# Mutations in a nanobody against a Plesiomonas shigelloides invasion family protein

The starting design is a 126-residue nanobody (VHH), with its three CDR loops and part of its framework set against a largely helical surface of an invasion family protein from Plesiomonas shigelloides. All structures and binding changes here are computed predictions, not experimental observations.

Target sequence: MFDAGYTEQAVPAAEMQYCISMASRLYNVPGILLKAISQVEGGKKGTISKNSNGSYDLGPMQINTIHLPRLEAQFPGLTWKALASNTCLNVAVAGALLREHLTQCQEDVWCAVGNYHSKTPKYHITYRTKVVNAYLSLLIAKQNKNTAKKARPRPDTQS

Starting design: QVQLQESGGGLVQAGGSLTLSCAVSGLSVSRLEPGWFRQAPGKEREFVAAIEWERDIKYYTDSVKGRFTISRDNAKNTVFLQMNSLKPEDTAVYYCAARRLVYNPSGNPLVLLQYWGQGTQVTVSS

Numbering is sequential along each chain, with no antibody scheme. Binder Glu33 and Glu52 form salt bridges with target Arg25 and hydrogen-bond to target Tyr18 and Ser21, respectively. Binder Ala50 and Tyr59 also lie against that tyrosine, while CDR3 covers target Met22, Leu26, Gln74 and Cys88. Each trial mutates the working design, the best so far, and is compared with it.

## Trial 1: p.Glu52Asp/p.Leu110Phe

If p.Glu52Asp/p.Leu110Phe is made, the binder is predicted to bind worse. In CDR2, the shorter Asp52 keeps its bonds to target Ser21 and Arg25. In CDR3, Phe110 leaves target Leu26 for Phe75 and Leu89. The pose shifts, and binder Arg99 and Val111 replace Leu101 and Leu112 against target Met22. The bulky ring may force this rearrangement, but its effect is not isolated. The starting design stays.

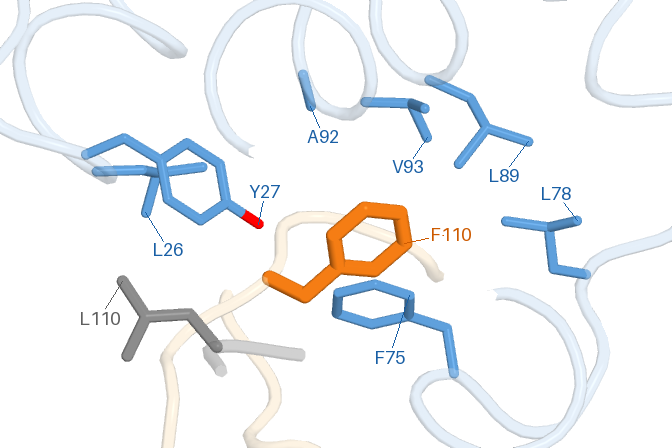
Position 110 in p.Leu110Phe near target Leu26, Phe75 and Leu89, with the old side chain gray, the new one orange and target residues blue. These views use one predicted model apiece and draw its polar contacts as dashes; some don't hold up in repeat predictions, and the text doesn't count them.

## Trial 2: p.Arg55Tyr/p.Leu101Met

The p.Arg55Tyr/p.Leu101Met variant's predicted grip is far looser than before. Binder Arg55 in CDR2 sits near the like charge of target Arg25, and Leu101 in CDR3 rests on target Met22 and Leu26. Removing a repulsion while keeping a hydrophobic side chain looks harmless, yet the variant cannot be placed reliably. The contacts do not explain why, and both mutations are dropped.

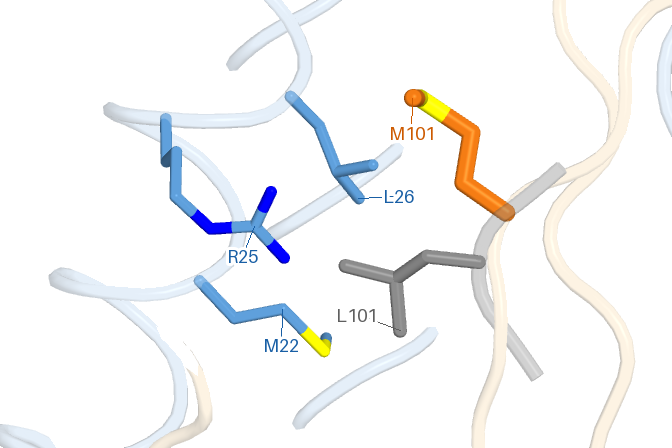
The p.Leu101Met site with target Met22, Arg25 and Leu26.

## Trial 3: p.Glu52Pro

Due to p.Glu52Pro, the modelled interaction is severely undermined. No dependable binding position emerges. Proline cannot supply the glutamate's hydrogen bond to target Ser21 or its salt bridge to Arg25, and its rigid ring may also distort CDR2. Glu52 is retained.

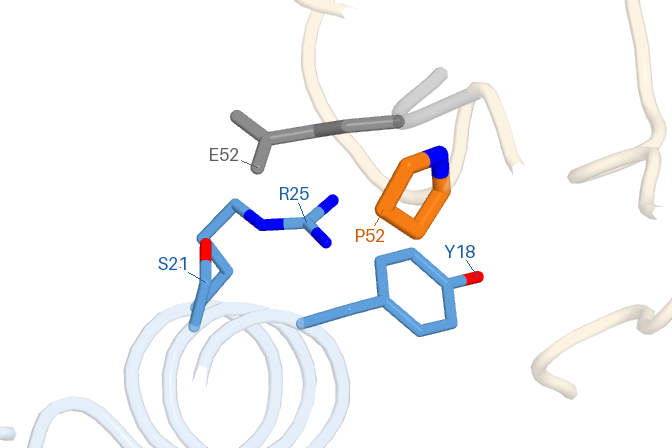
The p.Glu52Pro variant laid onto the earlier pose, with target Tyr18, Ser21 and Arg25.

## Trial 4: p.Leu101Ile/p.Gln114Glu

With p.Leu101Ile/p.Gln114Glu, the binder is expected to bind better. Ile101 keeps target Leu26 but releases Met22, which binder Arg99 now contacts. Late in CDR3, Gln114 only grazes target Asn86, whereas Glu114 hydrogen-bonds to it. A carboxylate is a good acceptor for an asparagine amide, so this bond plausibly contributes. The pair enters the working design.

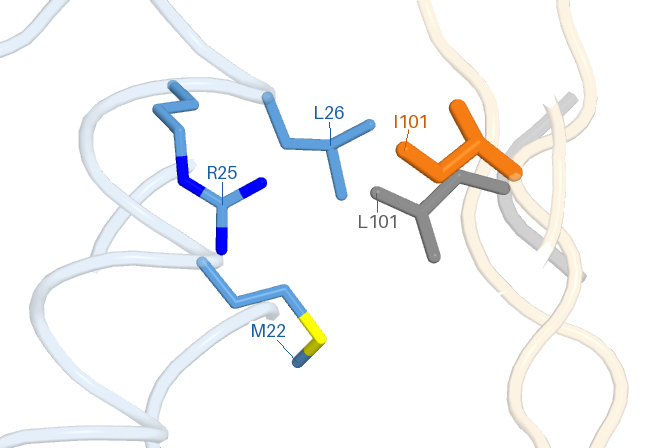
The p.Leu101Ile site with target Met22, Arg25 and Leu26.

## Trial 5: p.Ile101Leu/p.Pro109His

The p.Ile101Leu/p.Pro109His variant has a tighter computed grip. The restored Leu101 lies against target Leu26, as isoleucine does. Pro109 in CDR3 has no consistent partner by this stage, but His109 rests against target Gln74, and binder Leu112 gains target Cys88. The loop may be better seated, although neither mutation can be credited alone. Both carry forward.

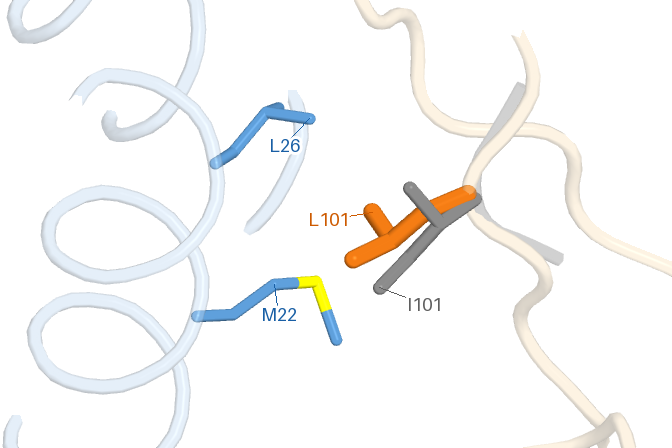
The p.Ile101Leu site with target Met22 and Leu26.

## Trial 6: p.Leu110Val/p.Glu114Gln

Owing to p.Leu110Val/p.Glu114Gln, the predicted interaction is weakened. Val110 preserves the leucine's contact with target Leu26 and its backbone hydrogen bond to Tyr27, and also leans on that tyrosine. Binder His109 gains a hydrogen bond to target Gln74, but Gln114 gives up the one to Asn86. That loss may outweigh the gains, consistent with trial 4. Neither mutation is kept.

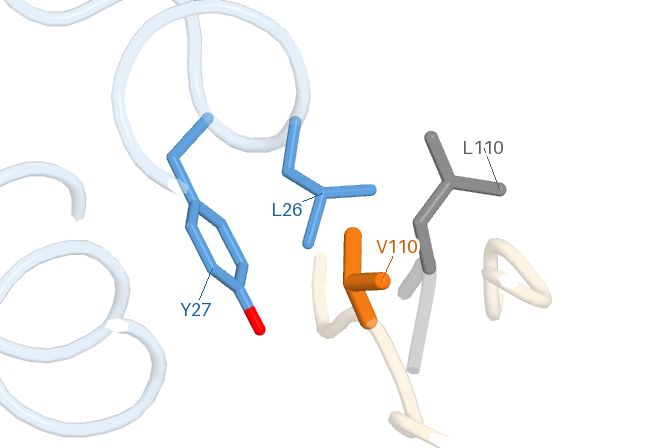
The p.Leu110Val site with target Leu26 and Tyr27.

## Trial 7: p.Glu52Val/p.Tyr59Asn

If p.Glu52Val/p.Tyr59Asn is introduced, predicted binding becomes far worse. The variant has no trustworthy placement. Valine cannot replace Glu52's polar bonds to target Ser21 and Arg25, and asparagine lacks the broad ring that Tyr59 lays against target Gln17 and Tyr18. Either CDR2 loss could be responsible, and the pair is discarded.

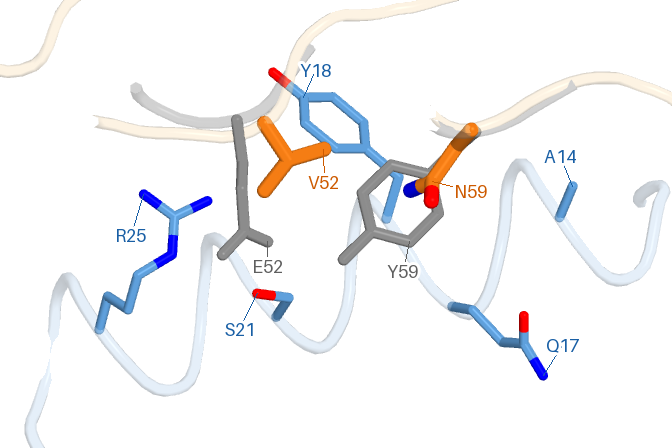
The p.Glu52Val/p.Tyr59Asn variant laid onto the earlier pose, with target Gln17, Tyr18, Ser21 and Arg25.

## Trial 8: p.Leu110Gly

The p.Leu110Gly variant's modelled grip is tighter than before. Gly110 keeps the backbone hydrogen bond to target Tyr27, while binder Tyr103 takes over the leucine's contact with target Leu26. Binder Arg99, Val111 and Leu112 lose contacts with target Met22, Phe75 and Cys88, respectively, so more packing is not the explanation. Glycine may instead give the loop room and flexibility to settle around its backbone bond. It joins the working design.

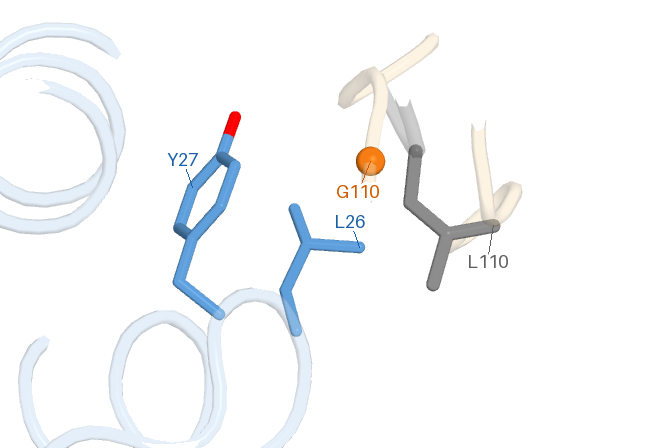
The p.Leu110Gly site with target Leu26 and Tyr27.

## Trial 9: p.Trp53Tyr

With p.Trp53Tyr, the computed interaction is essentially undisturbed. Either aromatic side chain at this CDR2 position only brushes target Arg25, which probably explains why the exchange matters little. Trp53 remains.

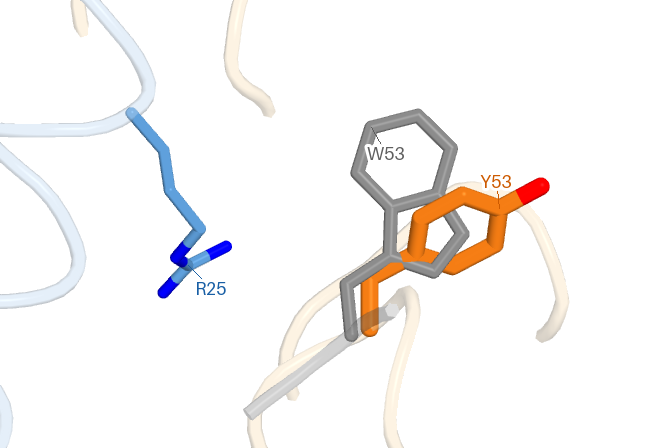
The p.Trp53Tyr site with target Arg25.

## Trial 10: p.Tyr59Leu/p.Val111Leu

If p.Tyr59Leu/p.Val111Leu is made, the binder is expected to bind far worse. Its position on the target becomes uncertain. Val111 in CDR3 only skims target Leu26, Tyr27, Gln74 and Pro76, whereas Tyr59 sits against target Gln17 and Tyr18. Losing the flat ring is therefore the likelier cause, though this is not tested alone. The working design is unchanged.

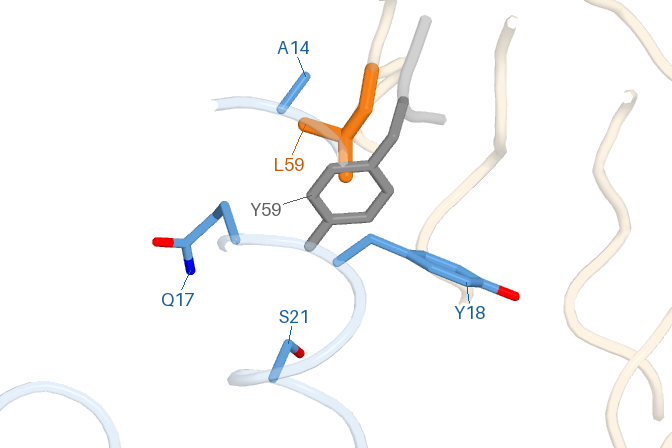
The p.Tyr59Leu site with target Ala14, Gln17, Tyr18 and Ser21.

## Trial 11: p.Asn108Leu/p.Val111Tyr

The p.Asn108Leu/p.Val111Tyr variant's predicted grip is about the same as before. Asn108 in CDR3 has no lasting contact, while Leu108 makes a backbone hydrogen bond to target Gln74 and touches the target's Arg99. Tyr111 settles against target Phe75 and Pro76, and binder Leu112 regains target Cys88. The contacts do not explain why these additions bring no clear gain. The pair is not adopted.

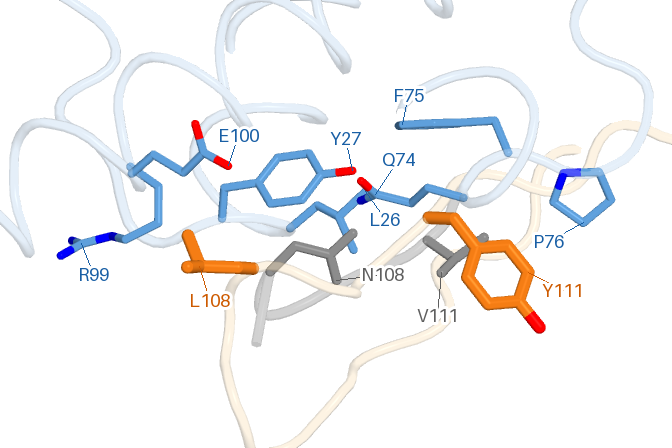
The p.Asn108Leu/p.Val111Tyr sites with target Gln74, Phe75, Pro76 and Arg99.

## Trial 12: p.Glu33Ser/p.Glu52Asp

Due to p.Glu33Ser/p.Glu52Asp, the modelled interaction is undermined. Ser33 in CDR1 still hydrogen-bonds to target Tyr18, and Asp52 to target Ser21, but neither forms a salt bridge with Arg25. Binder Glu54 pairs with that arginine instead, apparently without fully compensating. Asp52 does reach it in trial 1, so its shorter length alone does not rule out the bridge. Both glutamates stay.

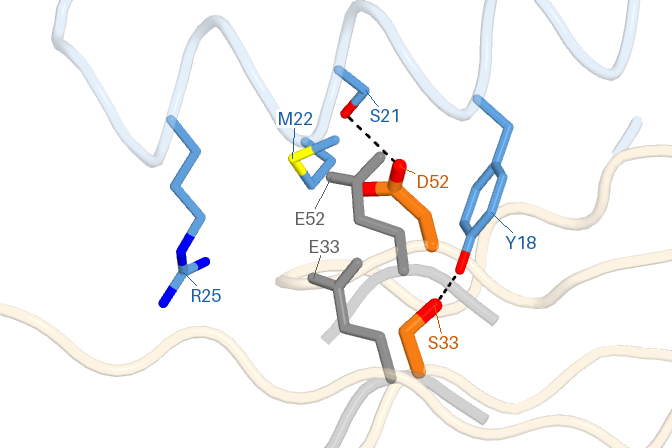
The p.Glu33Ser/p.Glu52Asp sites with target Tyr18, Ser21 and Arg25.

## Trial 13: p.Arg99Lys/p.Val111His

With p.Arg99Lys/p.Val111His, the binder is predicted to bind about equally well. In CDR3, Lys99 preserves the arginine's charge and its contacts with target Tyr18 and Cys88. His111 lies against target Phe75 and Pro76, binder Leu112 also meets that phenylalanine, and Gly110 adds a backbone hydrogen bond to target Gln74. As in trial 11, extra contact with this target loop seems to offer little. Neither mutation carries forward.

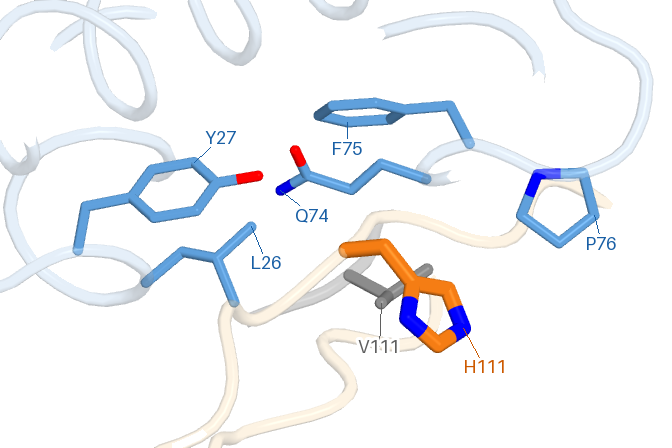
The p.Val111His site with target Gln74, Phe75 and Pro76.

## Trial 14: p.Arg55Ile/p.Tyr59Phe

The p.Arg55Ile/p.Tyr59Phe variant's computed grip is far looser. Arg55 only grazes target Ser21, and Ile55 has no consistent contact. Phe59 keeps target Gln17 but trades Tyr18 for Ala14. The missing hydroxyl may alter how the ring sits. However, replacing Arg55 also accompanies a large predicted loss in trial 2, so the cause remains open. Both mutations are dropped.

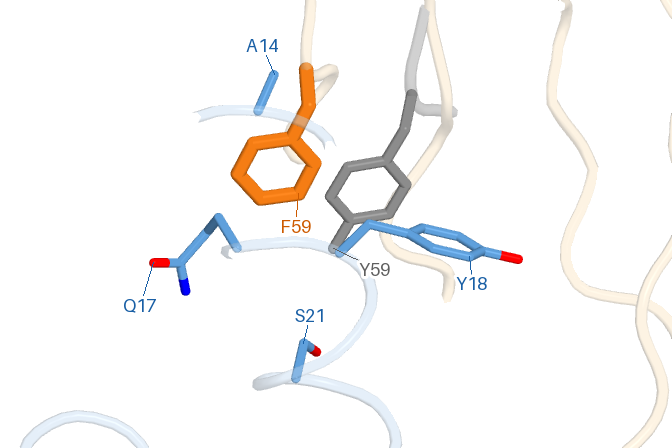
The p.Tyr59Phe site with target Ala14, Gln17 and Tyr18.

## Trial 15: p.Glu33Arg/p.Tyr59Asn

As a result of p.Glu33Arg/p.Tyr59Asn, the predicted interaction is greatly weakened. No reliable arrangement is found. Arg33 puts a positive charge where glutamate pairs with target Arg25, which probably turns attraction into repulsion. Asn59 also removes the ring that meets target Gln17 and Tyr18. The pair is discarded.

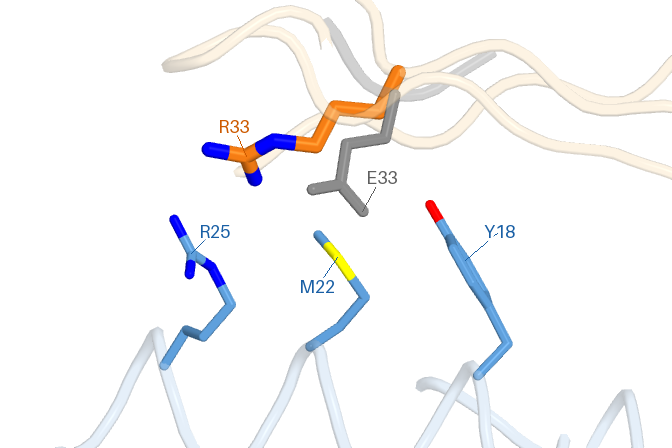
The p.Glu33Arg site with target Tyr18, Met22 and Arg25.

## The final design and what the target favors

The best design comes from trial 8 and differs from the start by p.Pro109His/p.Leu110Gly/p.Gln114Glu. It is predicted to bind far better, with a confidently modelled interface.

Final design: QVQLQESGGGLVQAGGSLTLSCAVSGLSVSRLEPGWFRQAPGKEREFVAAIEWERDIKYYTDSVKGRFTISRDNAKNTVFLQMNSLKPEDTAVYYCAARRLVYNPSGNHGVLLEYWGQGTQVTVSS

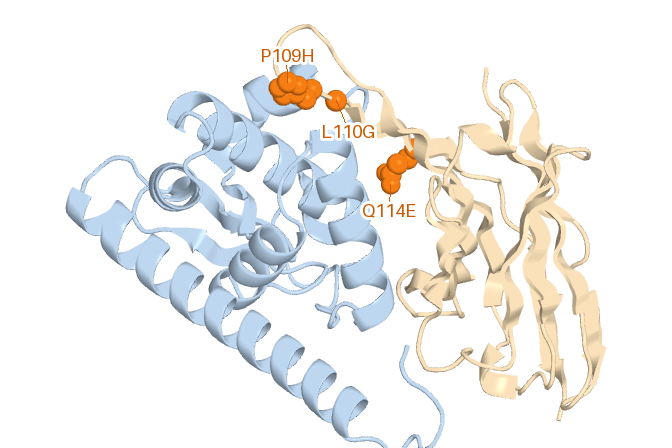
The final complex, with the target pale blue, the binder pale orange and side chains that differ from the start as orange spheres.

The predictions favor glutamates at binder positions 33 and 52, which pair with target Arg25 while hydrogen-bonding to Tyr18 and Ser21. They also favor Tyr59 against target Gln17 and Tyr18. Every variant lacking it fares far worse, although each carries a second mutation. Framework Glu44 and Phe47 meet target Gln9, Ala14 and Glu15, but are untested.

In CDR3, the favored arrangement places hydrophobic Leu101, Tyr103 and Leu112 over target Met22 and Leu26, with a long basic residue at 99 against target Tyr18 and Cys88. Glycine suits position 110, where the backbone bonds to target Tyr27, and glutamate at 114 accepts a hydrogen bond from target Asn86. His109 is retained, but its own contribution is unresolved.

The predictions argue against proline at 52, loss of the acidic pair facing target Arg25, and replacement of Tyr59. They also suggest caution over replacing Arg55 or adding bulk at 110. Extra packing against target Phe75 and Pro76 brings no clear predicted benefit.